# Learning what a phage tail fiber assembly protein asks of a small binder

The target is a virus tail fiber assembly protein of the lambda gpK type, from Rahnella; the sequence shown may be one domain of it.

Target sequence: MNTNIEPDSDIEQPVYETRYFIGVDNNNYVNSMMIAFTAEEAETYTQQGLLMLSADVFESIGQDSQYIDGEVIQGAPRVVELTAEAAKTIAASKISEATIRINILQDEIDLDLSTEAGIAELKVWKAYRIALNRLDLSAAPDIEWPQYPG

Starting binder sequence: SPGRLSDEAYEIIEKFIDDPDAEVSEEDLEAFDTEEAIKAAAEAFDNPPNPGKFLRKIARRRR

Modelled complex:
């Protein structure tokens, strides 16, 4: 005979209670959310510096949420600022493009295929590449990008 | 890492990104039947609307 007639709502069927974790950035915006189903996972997240939240607080996290002094609040829209490393990548890409344009325009001059407009354009592209090379990229995000010639 | 989610799970996540008030049906929850899928869903969010409500809903099923 089946002895499991009615599961009693008071009977515990315990598994590890789910734990909720977040990471925050330097401006306290939530930038990661993790869920631990075992004590080992929870310990791992704690050792990684993640913050354990109650289920209700975790549930309240929305877009642009900040976590400050134990409370989730609605932050201003999150802005991702340009880093010096990203600025170096962007500058290298702009210099490469300028170099291609310069080489083509110079080839036209060398082959007597140039126009007055092409010669003027070459000068503008050369000035643009020089300005890019002179940028202080460590001043990111405060970089004054030279005006694009094309 | 989003490589751990099925195509169906991604479609459900995109539904919530497009409509933060969307209801999560029992059929939708089947896409998150494993702890790995739930963890992958948590890791896949990049500042969407209402990630906490969604993640709590799918996590509750694993009690």
């Amino acid at each position: 005979m089946n002895t499991n007639i009615e599961p009693d709502s008071d009977i515990e069927q315990p598994v590890y209670e789910t734990r909720y974790f977040i990471g925050v950035d330097n401006n306290n915006y939530v930038n990661s959310m993790m869920i631990a189903f075992t004590a080992e996972e929870a310990e791992t997240y704690t050792q990684q510096g993640l913050l354990m939240l109650s289920a209700d607080v975790f549930e309240s996290i929305g877009q642009d949420s900040q976590y400050i002094d134990g409370e989730v609040i609605q932050g201003a829209p999150r802005v991702v600022e340009l880093t010096a490393e990203a600025a170096k990548t962007i500058a290298a890409s702009k210099i490469s493009e300028a170099t291609i344009r310069i080489n083509i325009l110079q080839d036209e001059i060398d082959l007597d295929l140039s126009t007055e407009a092409g010669i003027a354009e070459l000068k503008v592209w050369k000035a643009y590449r020089i300005a890019l090379n002179r940028l202080d990229l460590s001043a990111a995000p405060d970089i004054e990008w030279p005006q694009y010639p094309g | 890492s989003p490589g751990r989610l099925s195509d169906e799970a991604y479609e459900i996540i995109e539904k919530f990104i497009d409509d933060p008030d969307a209801e999560v049906s029992e059929e939708d929850l089947e896409a998150f039947d494993t702890e790995e899928a739930i963890k992958a869903a948590a890791e896949a969010f990049d500042n969407p609307p209402n990630p906490g409500k969604f993640l709590r809903k799918i996590a509750r099923r694993r009690r």

Everything said here about structure and binding comes from computed predictions, not from laboratory measurement.

## 1. Trial 1: V24L, P48S and R56V

The first parent was the starting design, and three mutations were made together: V24L, P48S and R56V. As long as all three were included, the binder was predicted to outbind the parent. In the parent, binder Arg56, on the last helix, hydrogen-bonded to target Tyr20, formed a salt bridge with target Glu59, and packed against target Tyr20, Ala55, Phe58 and Glu59. Val56 gave up both polar bonds but still packed on Tyr20, Phe58 and Glu59. In the loop before that helix, Pro48 had only grazed target Gly62 and Gln63, whereas the backbone of Ser48 hydrogen-bonded with that of Gln63. Residue 24, in another loop, had no steady contact with the target before or after. A nonpolar side chain probably suits the aromatic rings of Tyr20 and Phe58, but the three mutations were not separated, so none can claim the credit. All three were carried forward.

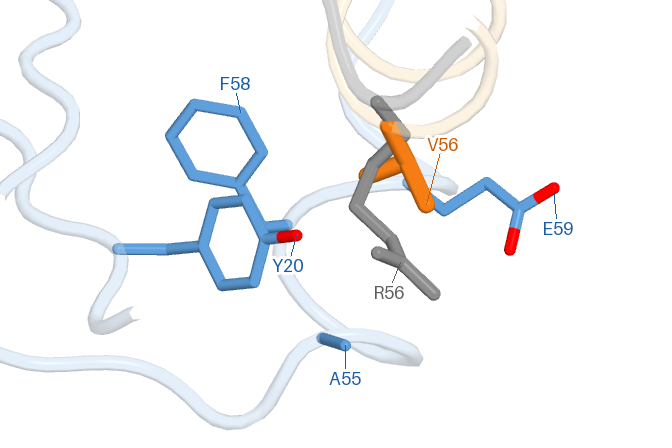
Close-up of R56V beside target residues Tyr20, Ala55, Phe58 and Glu59, with the old side chain in gray, the new one in orange and the target's residues in blue. Each close-up shows one of several predicted models, with close polar atoms joined by dashes; a bond that most other predictions lack is treated as absent in the text.

## 2. Trial 2: N50D and P51A

N50D and P51A were introduced together. The N50D and P51A variant of the binder was predicted to gain affinity. Binder Pro51, at the start of the last helix, had packed on target Met33, Ile61 and Gly62. Ala51 kept only the packing on Met33, but its backbone now hydrogen-bonded with that of Ile61. Residue 50, in the loop, touched the target only lightly in either form. Nearby, binder Pro49 came to pack on target Gln63, while binder Arg60 lost a salt bridge with target Glu59. Proline's ring limits backbone hydrogen bonding, so its removal may have helped, though the pair was tested only as a pair. Both mutations joined the parent.

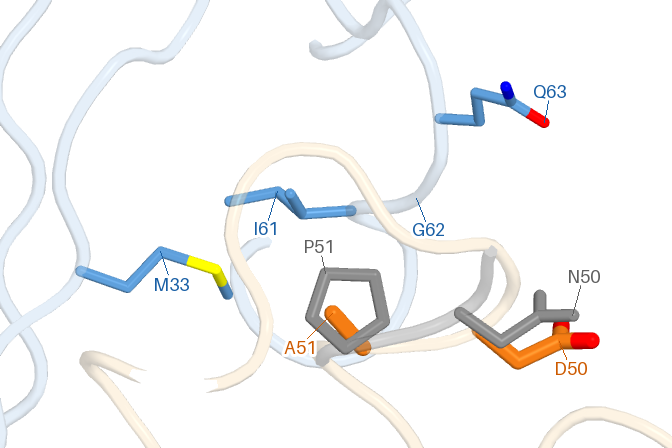
Close-up of P51A and N50D beside target residues Met33, Ile61, Gly62 and Gln63.

## 3. Trial 3: N47R and R60M

This trial combined N47R, in the loop, with R60M, on the last helix. The way I see it, N47R with R60M was a predicted loss for binding. In the parent, the side chain of binder Asn47 hydrogen-bonded to the backbone of target Asp64 and to the side chains of Asp64 and Arg78, and it packed on Gln63 as well as on those two. Arg47 kept none of this and sat close to target Arg78. Residue 60 made only light contact as either Arg or Met. Two positive charges side by side probably repelled each other, but the trial alone cannot clear R60M. The parent was unchanged.

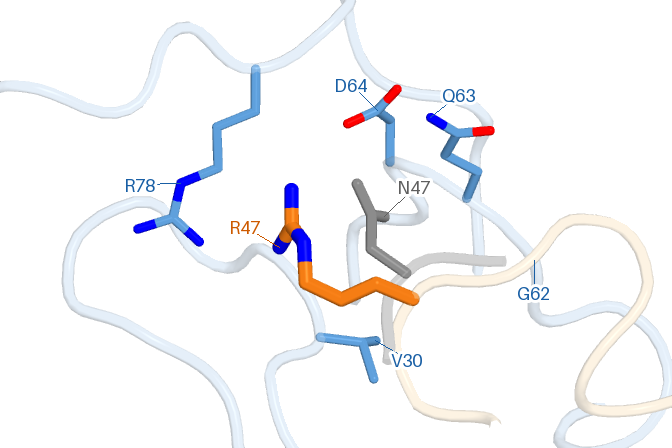
Close-up of N47R beside target residues Val30, Gly62, Gln63, Asp64 and Arg78.

## 4. Trial 4: A59R

A59R was tested alone. The sequence containing A59R was predicted to bind the target far more loosely. Binder Ala59, on the last helix, packed on target Tyr20 and Ile35. With Arg there, the prediction gave no trustworthy placement of the binder, so no new contacts can be read. Arginine is both much larger than alanine and charged, and either property could be at fault beside nonpolar Ile35. Ala59 was retained.

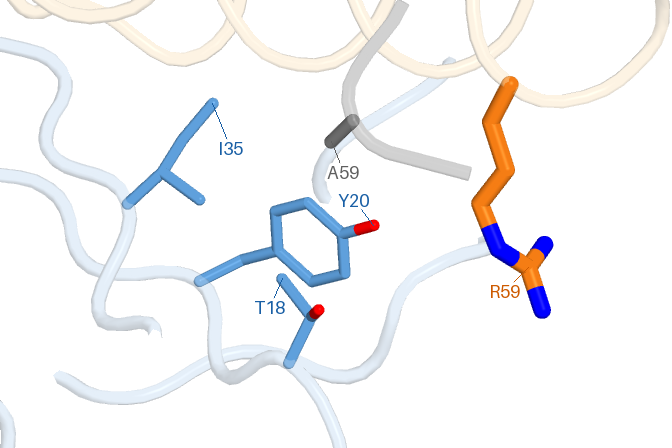
Close-up of A59R, laid onto the parent's pose, beside target residues Thr18, Tyr20 and Ile35.

## 5. Trial 5: A59F

The same position was then given an aromatic residue, A59F. As long as A59F was included, the binder was predicted to underperform the parent by a wide margin. The small Ala59 had rested against target Tyr20 and Ile35; with Phe59 the model again failed to settle on a reliable pose. Phenylalanine carries no charge, so size is the likelier common problem at this position. The parent kept its alanine.

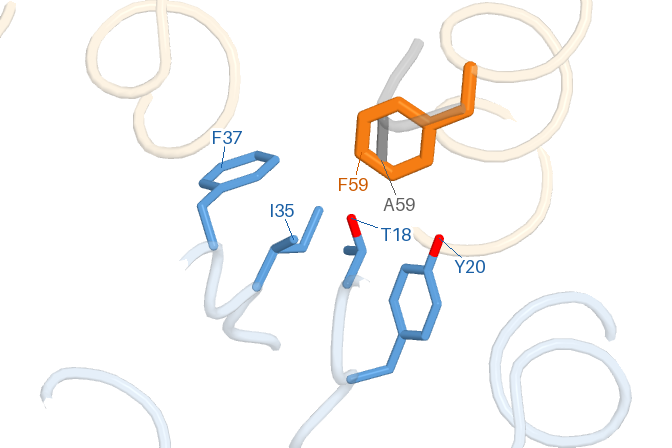
Close-up of A59F, laid onto the parent's pose, beside target residues Thr18, Tyr20, Ile35 and Phe37.

## 6. Trial 6: P49Y

P49Y placed a large aromatic residue in the loop before the last helix. The P49Y variant of the binder was predicted to lose much of its affinity. Binder Pro49 packed on target Gln63, and no dependable arrangement was predicted once Tyr replaced it. The bulkier side chain may not have fitted against this part of the target, though without a reliable pose that remains a guess. Pro49 stayed.

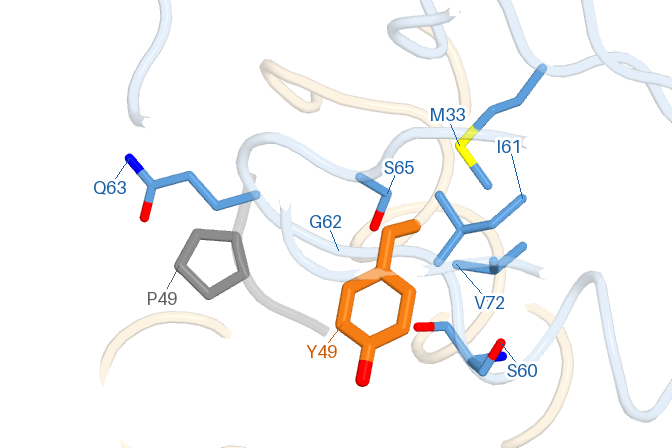
Close-up of P49Y, laid onto the parent's pose, beside target residues Met33, Ser60, Ile61, Gly62, Gln63, Ser65 and Val72.

## 7. Trial 7: E35R, N47E and L55W

Three contact positions changed at once: E35R, N47E and L55W. The way I see it, this trio was a large predicted loss for binding. Binder Glu35, on the third helix, packed on target Phe37 but lay near the like-charged target Glu41. Binder Asn47 held target Asp64 and Arg78 through hydrogen bonds, and binder Leu55, on the last helix, packed on target Met33 and Phe58. The variant had no pose firm enough to show what replaced these contacts. Glu47 would probably have been repelled by Asp64, but the trial cannot divide the blame. None of the three was kept.

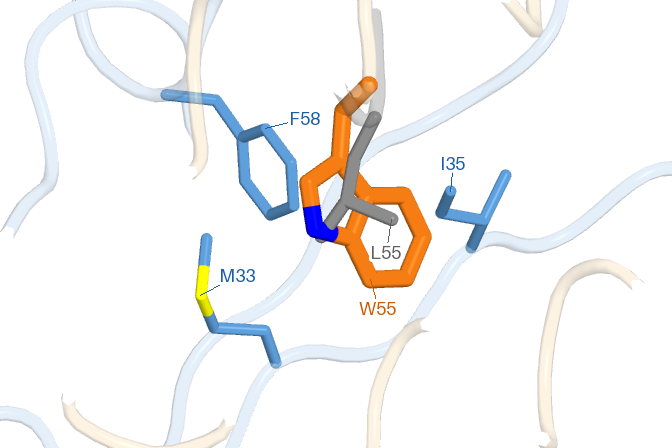
Close-up of L55W, laid onto the parent's pose, beside target residues Met33, Ile35 and Phe58.

## 8. Trial 8: N47T

N47T swapped one small polar residue for another. The sequence containing N47T was predicted to bind the target more loosely. Asn47's side-chain hydrogen bonds to target Asp64 and Arg78 disappeared. Thr47 instead packed on target Val30, and its backbone hydrogen-bonded with that of Gln63. Binder Ala51 also lost its backbone hydrogen bond with target Ile61. Threonine lacks asparagine's amide group, which probably explains why it did not replace the lost bonds. Asn47 remained in the parent.

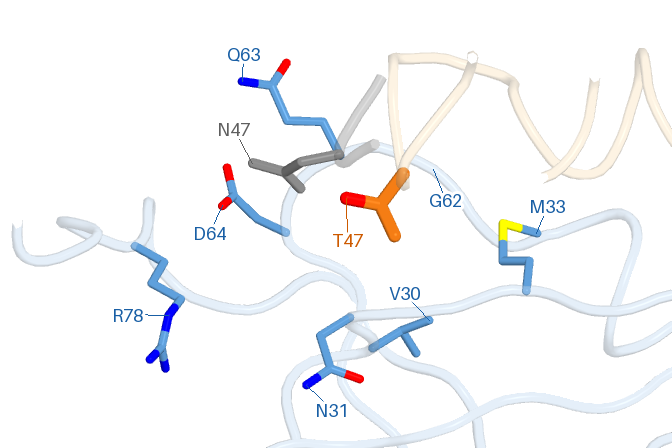
Close-up of N47T beside target residues Val30, Asn31, Met33, Gly62, Gln63, Asp64 and Arg78.

## 9. Trial 9: K53Q

K53Q removed a positive charge from the last helix. As long as K53Q was included, the binder was predicted to track the parent closely. The backbone of binder Lys53 hydrogen-bonded with that of target Glu59, and Gln53 kept this bond while adding some packing on Glu59. Because the main contact ran through the backbone, the side chain probably mattered little. The parent kept Lys53.

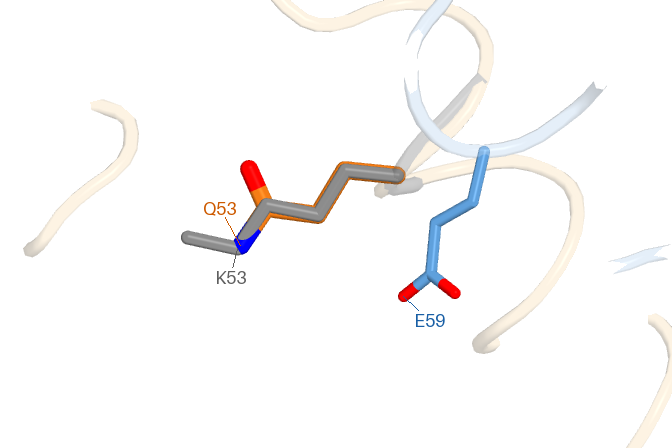
Close-up of K53Q beside target residue Glu59.

## 10. Trial 10: K39R and A59K

K39R, on the third helix, was paired with A59K. The K39R and A59K variant of the binder was predicted to lose much of its affinity. Arg39 did just what Lys39 had done, packing on target Phe37 and forming a salt bridge with target Glu41. Lys59, however, left target Tyr20 and Ile35 to pack on Thr18 and Phe37, with a hydrogen bond to Thr18, and binder Arg62 lost its packing on Phe37. The larger side chain at 59 is the likelier cause, since residue 39 kept its contacts. Neither mutation was adopted.

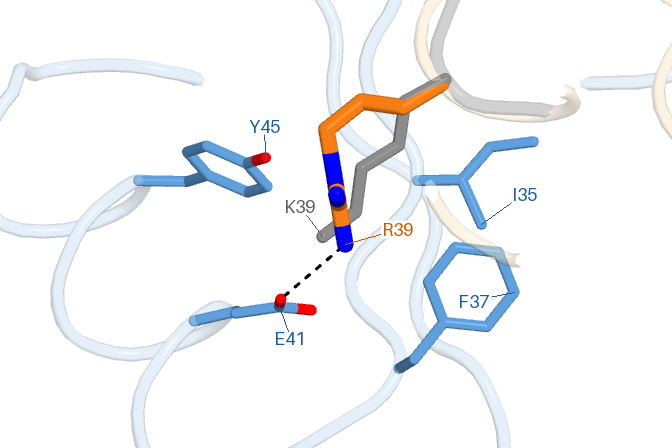
Close-up of K39R beside target residues Ile35, Phe37, Glu41 and Tyr45.

## 11. Trial 11: S48H, V56M and A59W

S48H, V56M and A59W were made together. The way I see it, this combination was a large predicted loss for binding. His48 preserved the backbone hydrogen bond with target Gln63, and Met56 packed on the same target residues as Val56: Tyr20, Phe58 and Glu59. Trp59 packed on Thr18, Tyr20 and Phe37 and hydrogen-bonded to Tyr20, but lost Ile35. Binder Arg60 gained a salt bridge with target Glu59, while Arg62 came away from Phe37. Bulk at 59 is again the leading suspect, though not an isolated one. The parent stood.

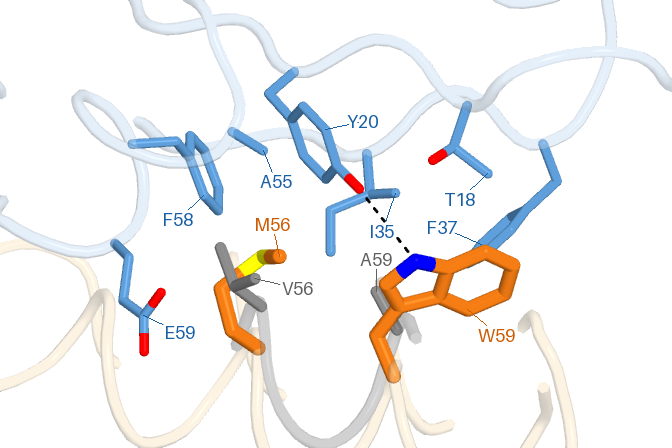
Close-up of V56M and A59W beside target residues Thr18, Tyr20, Ile35, Phe37, Ala55, Phe58 and Glu59.

## 12. Trial 12: E35L, P49V and R63M

This trial joined E35L, P49V and R63M. The sequence containing all three was predicted to bind the target far more loosely. Leu35 still packed on target Phe37 and no longer placed a negative charge near Glu41. Val49 still packed on Gln63, residue 63 had no steady contact in either form, and binder Ala59 even gained packing on Phe37. These contacts do not explain the drop. All three mutations were dropped.

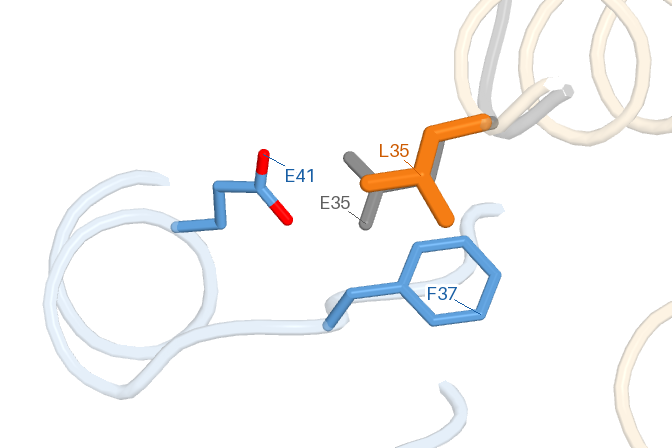
Close-up of E35L beside target residues Phe37 and Glu41.

## 13. Trial 13: R60L

R60L was tried alone. As long as R60L was included, the binder was predicted to perform about as well as the parent. Binder Arg60 had only brushed target Tyr20, Ala55 and Glu59, and Leu60 only brushed Tyr20. With so little contact to lose, the swap probably had little to change. Arg60 stayed in the parent.

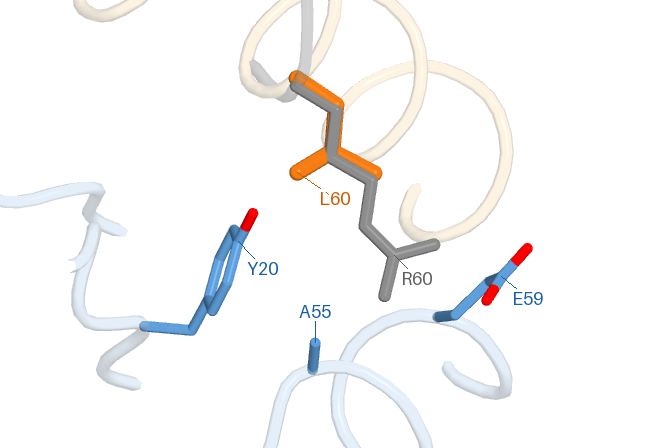
Close-up of R60L beside target residues Tyr20, Ala55 and Glu59.

## 14. Trial 14: N47Y and A59F

N47Y was combined with A59F. The N47Y and A59F variant of the binder was predicted to lose much of its affinity. The parent's Asn47 bonds to target Asp64 and Arg78, and its Ala59 packing on Tyr20 and Ile35, had no readable successors, because the pose was unreliable. A59F had done as badly alone, so its bulk probably suffices to explain the result, and the effect of N47Y stays unknown. The parent was unchanged.

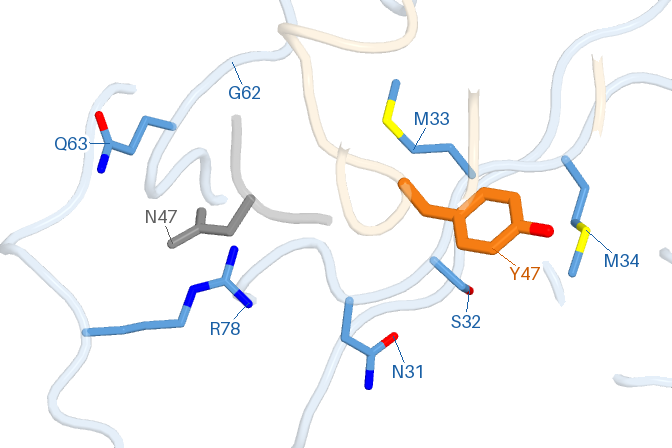
Close-up of N47Y, laid onto the parent's pose, beside target residues Asn31, Ser32, Met33, Met34, Gly62, Gln63 and Arg78.

## 15. Trial 15: E43Y and L55N

E43Y, on the third helix, accompanied L55N, on the last. The way I see it, the pair was a large predicted loss for binding. Binder Leu55 had packed on target Met33 and Phe58; Asn55 packed on Ile35 and Phe58 instead. Residue 43 went from a light touch on Met34 to no steady contact. The whole binder shifted: Phe45 moved onto target Val30, Asn31 and Ser32, while Glu35 and Lys39 lost their packing on Phe37. A polar side chain probably suits the nonpolar surface at Met33 poorly, but E43Y may have contributed. Neither was kept.

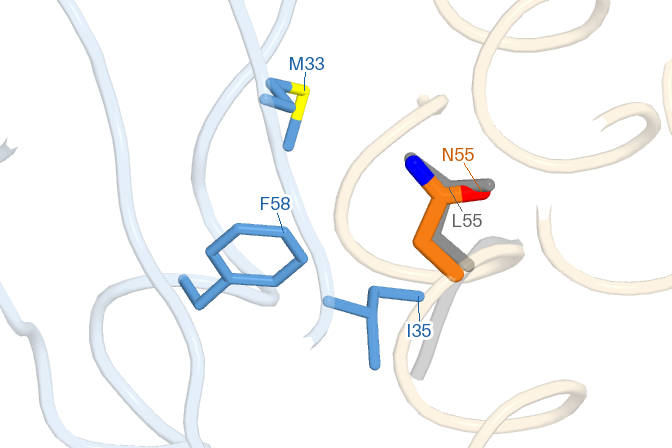
Close-up of L55N beside target residues Met33, Ile35 and Phe58.

## 16. Trial 16: E35I and R60K

E35I and R60K were made together. The sequence containing both was predicted to bind the target with nearly unchanged tightness. Ile35 kept the packing on target Phe37 and removed the like charge near Glu41, while Lys60 touched Tyr20 as lightly as Arg60 had. Relieving that repulsion apparently brought little, perhaps because the packing on Phe37 was already in place. The parent kept Glu35 and Arg60.

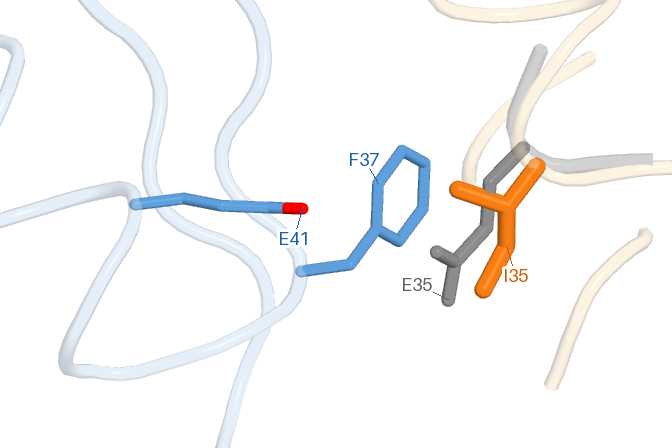
Close-up of E35I beside target residues Phe37 and Glu41.

## 17. Trial 17: R62L

R62L changed a residue near the end of the last helix. As long as R62L was included, the binder was predicted to outbind the parent. Both Arg62 and Leu62 packed on target Phe37, so the partner was the same and only the side chain's character differed. Nonpolar leucine probably suits the aromatic ring better than charged arginine. R62L was carried forward.

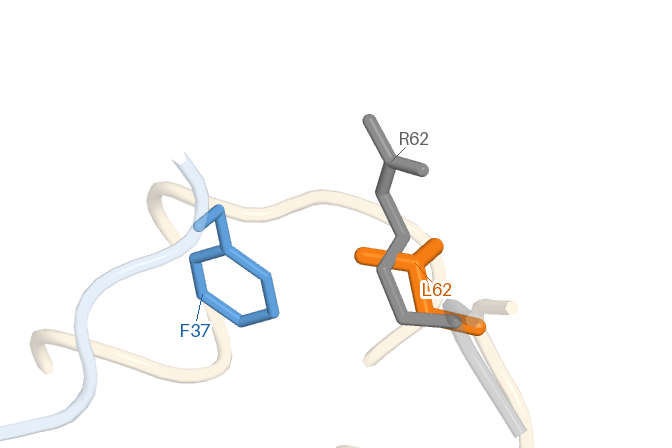
Close-up of R62L beside target residue Phe37.

## The best design and what the target wants

The overall best was the design from Trial 17, which carried V24L, P48S, N50D, P51A, R56V and R62L. It was predicted to bind far better than the starting design.

Final binder sequence: SPGRLSDEAYEIIEKFIDDPDAELSEEDLEAFDTEEAIKAAAEAFDNSPDAGKFLVKIARRLR

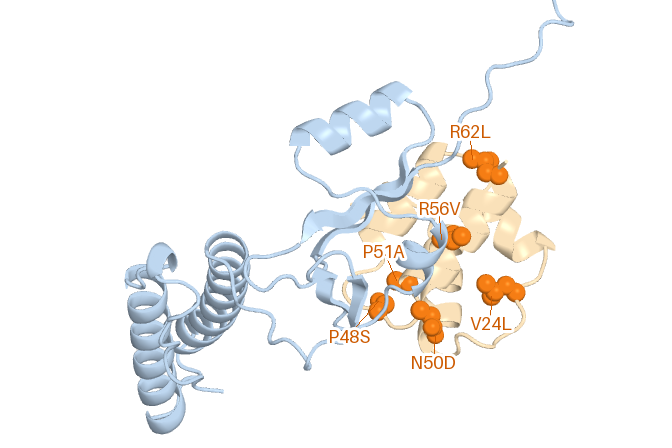
The whole final complex, with the target in pale blue, the binder in pale orange and the side chains that differ from the start shown as orange spheres.

The predictions favor a last helix that presents small or nonpolar side chains to the target. Position 59 is the strictest: it wants alanine against target Tyr20 and Ile35. Arg and Phe each failed badly alone, and Lys and Trp failed in combinations. Position 55 appears to want leucine for Met33 and Phe58, although Trp and Asn were tried only alongside other mutations. Valine at 56 and alanine at 51 belonged to successful groups, so their individual worth is unproven. Leucine at 62, tested alone, is the clearest gain, matching a nonpolar side chain to Phe37.

The loop before that helix wants asparagine at 47, where its side chain can hydrogen-bond to Asp64. Thr was worse alone, and Arg, Glu and Tyr appeared only in losing combinations. Proline at 49 should not give way to tyrosine. At 48, serine's contact with Gln63 runs through the backbone.

On the third helix, Lys39 pairs its charge with Glu41, and arginine made the same contacts. Position 35 seems to tolerate Glu or Ile against Phe37, while the Leu result remains unexplained. Positions 53 and 60 offer freedom: Gln at 53 and Leu at 60 each changed little. Above all, the predictions advise against bulk at 59, and they give reason to avoid positive charge near Arg78 and polar groups against Met33.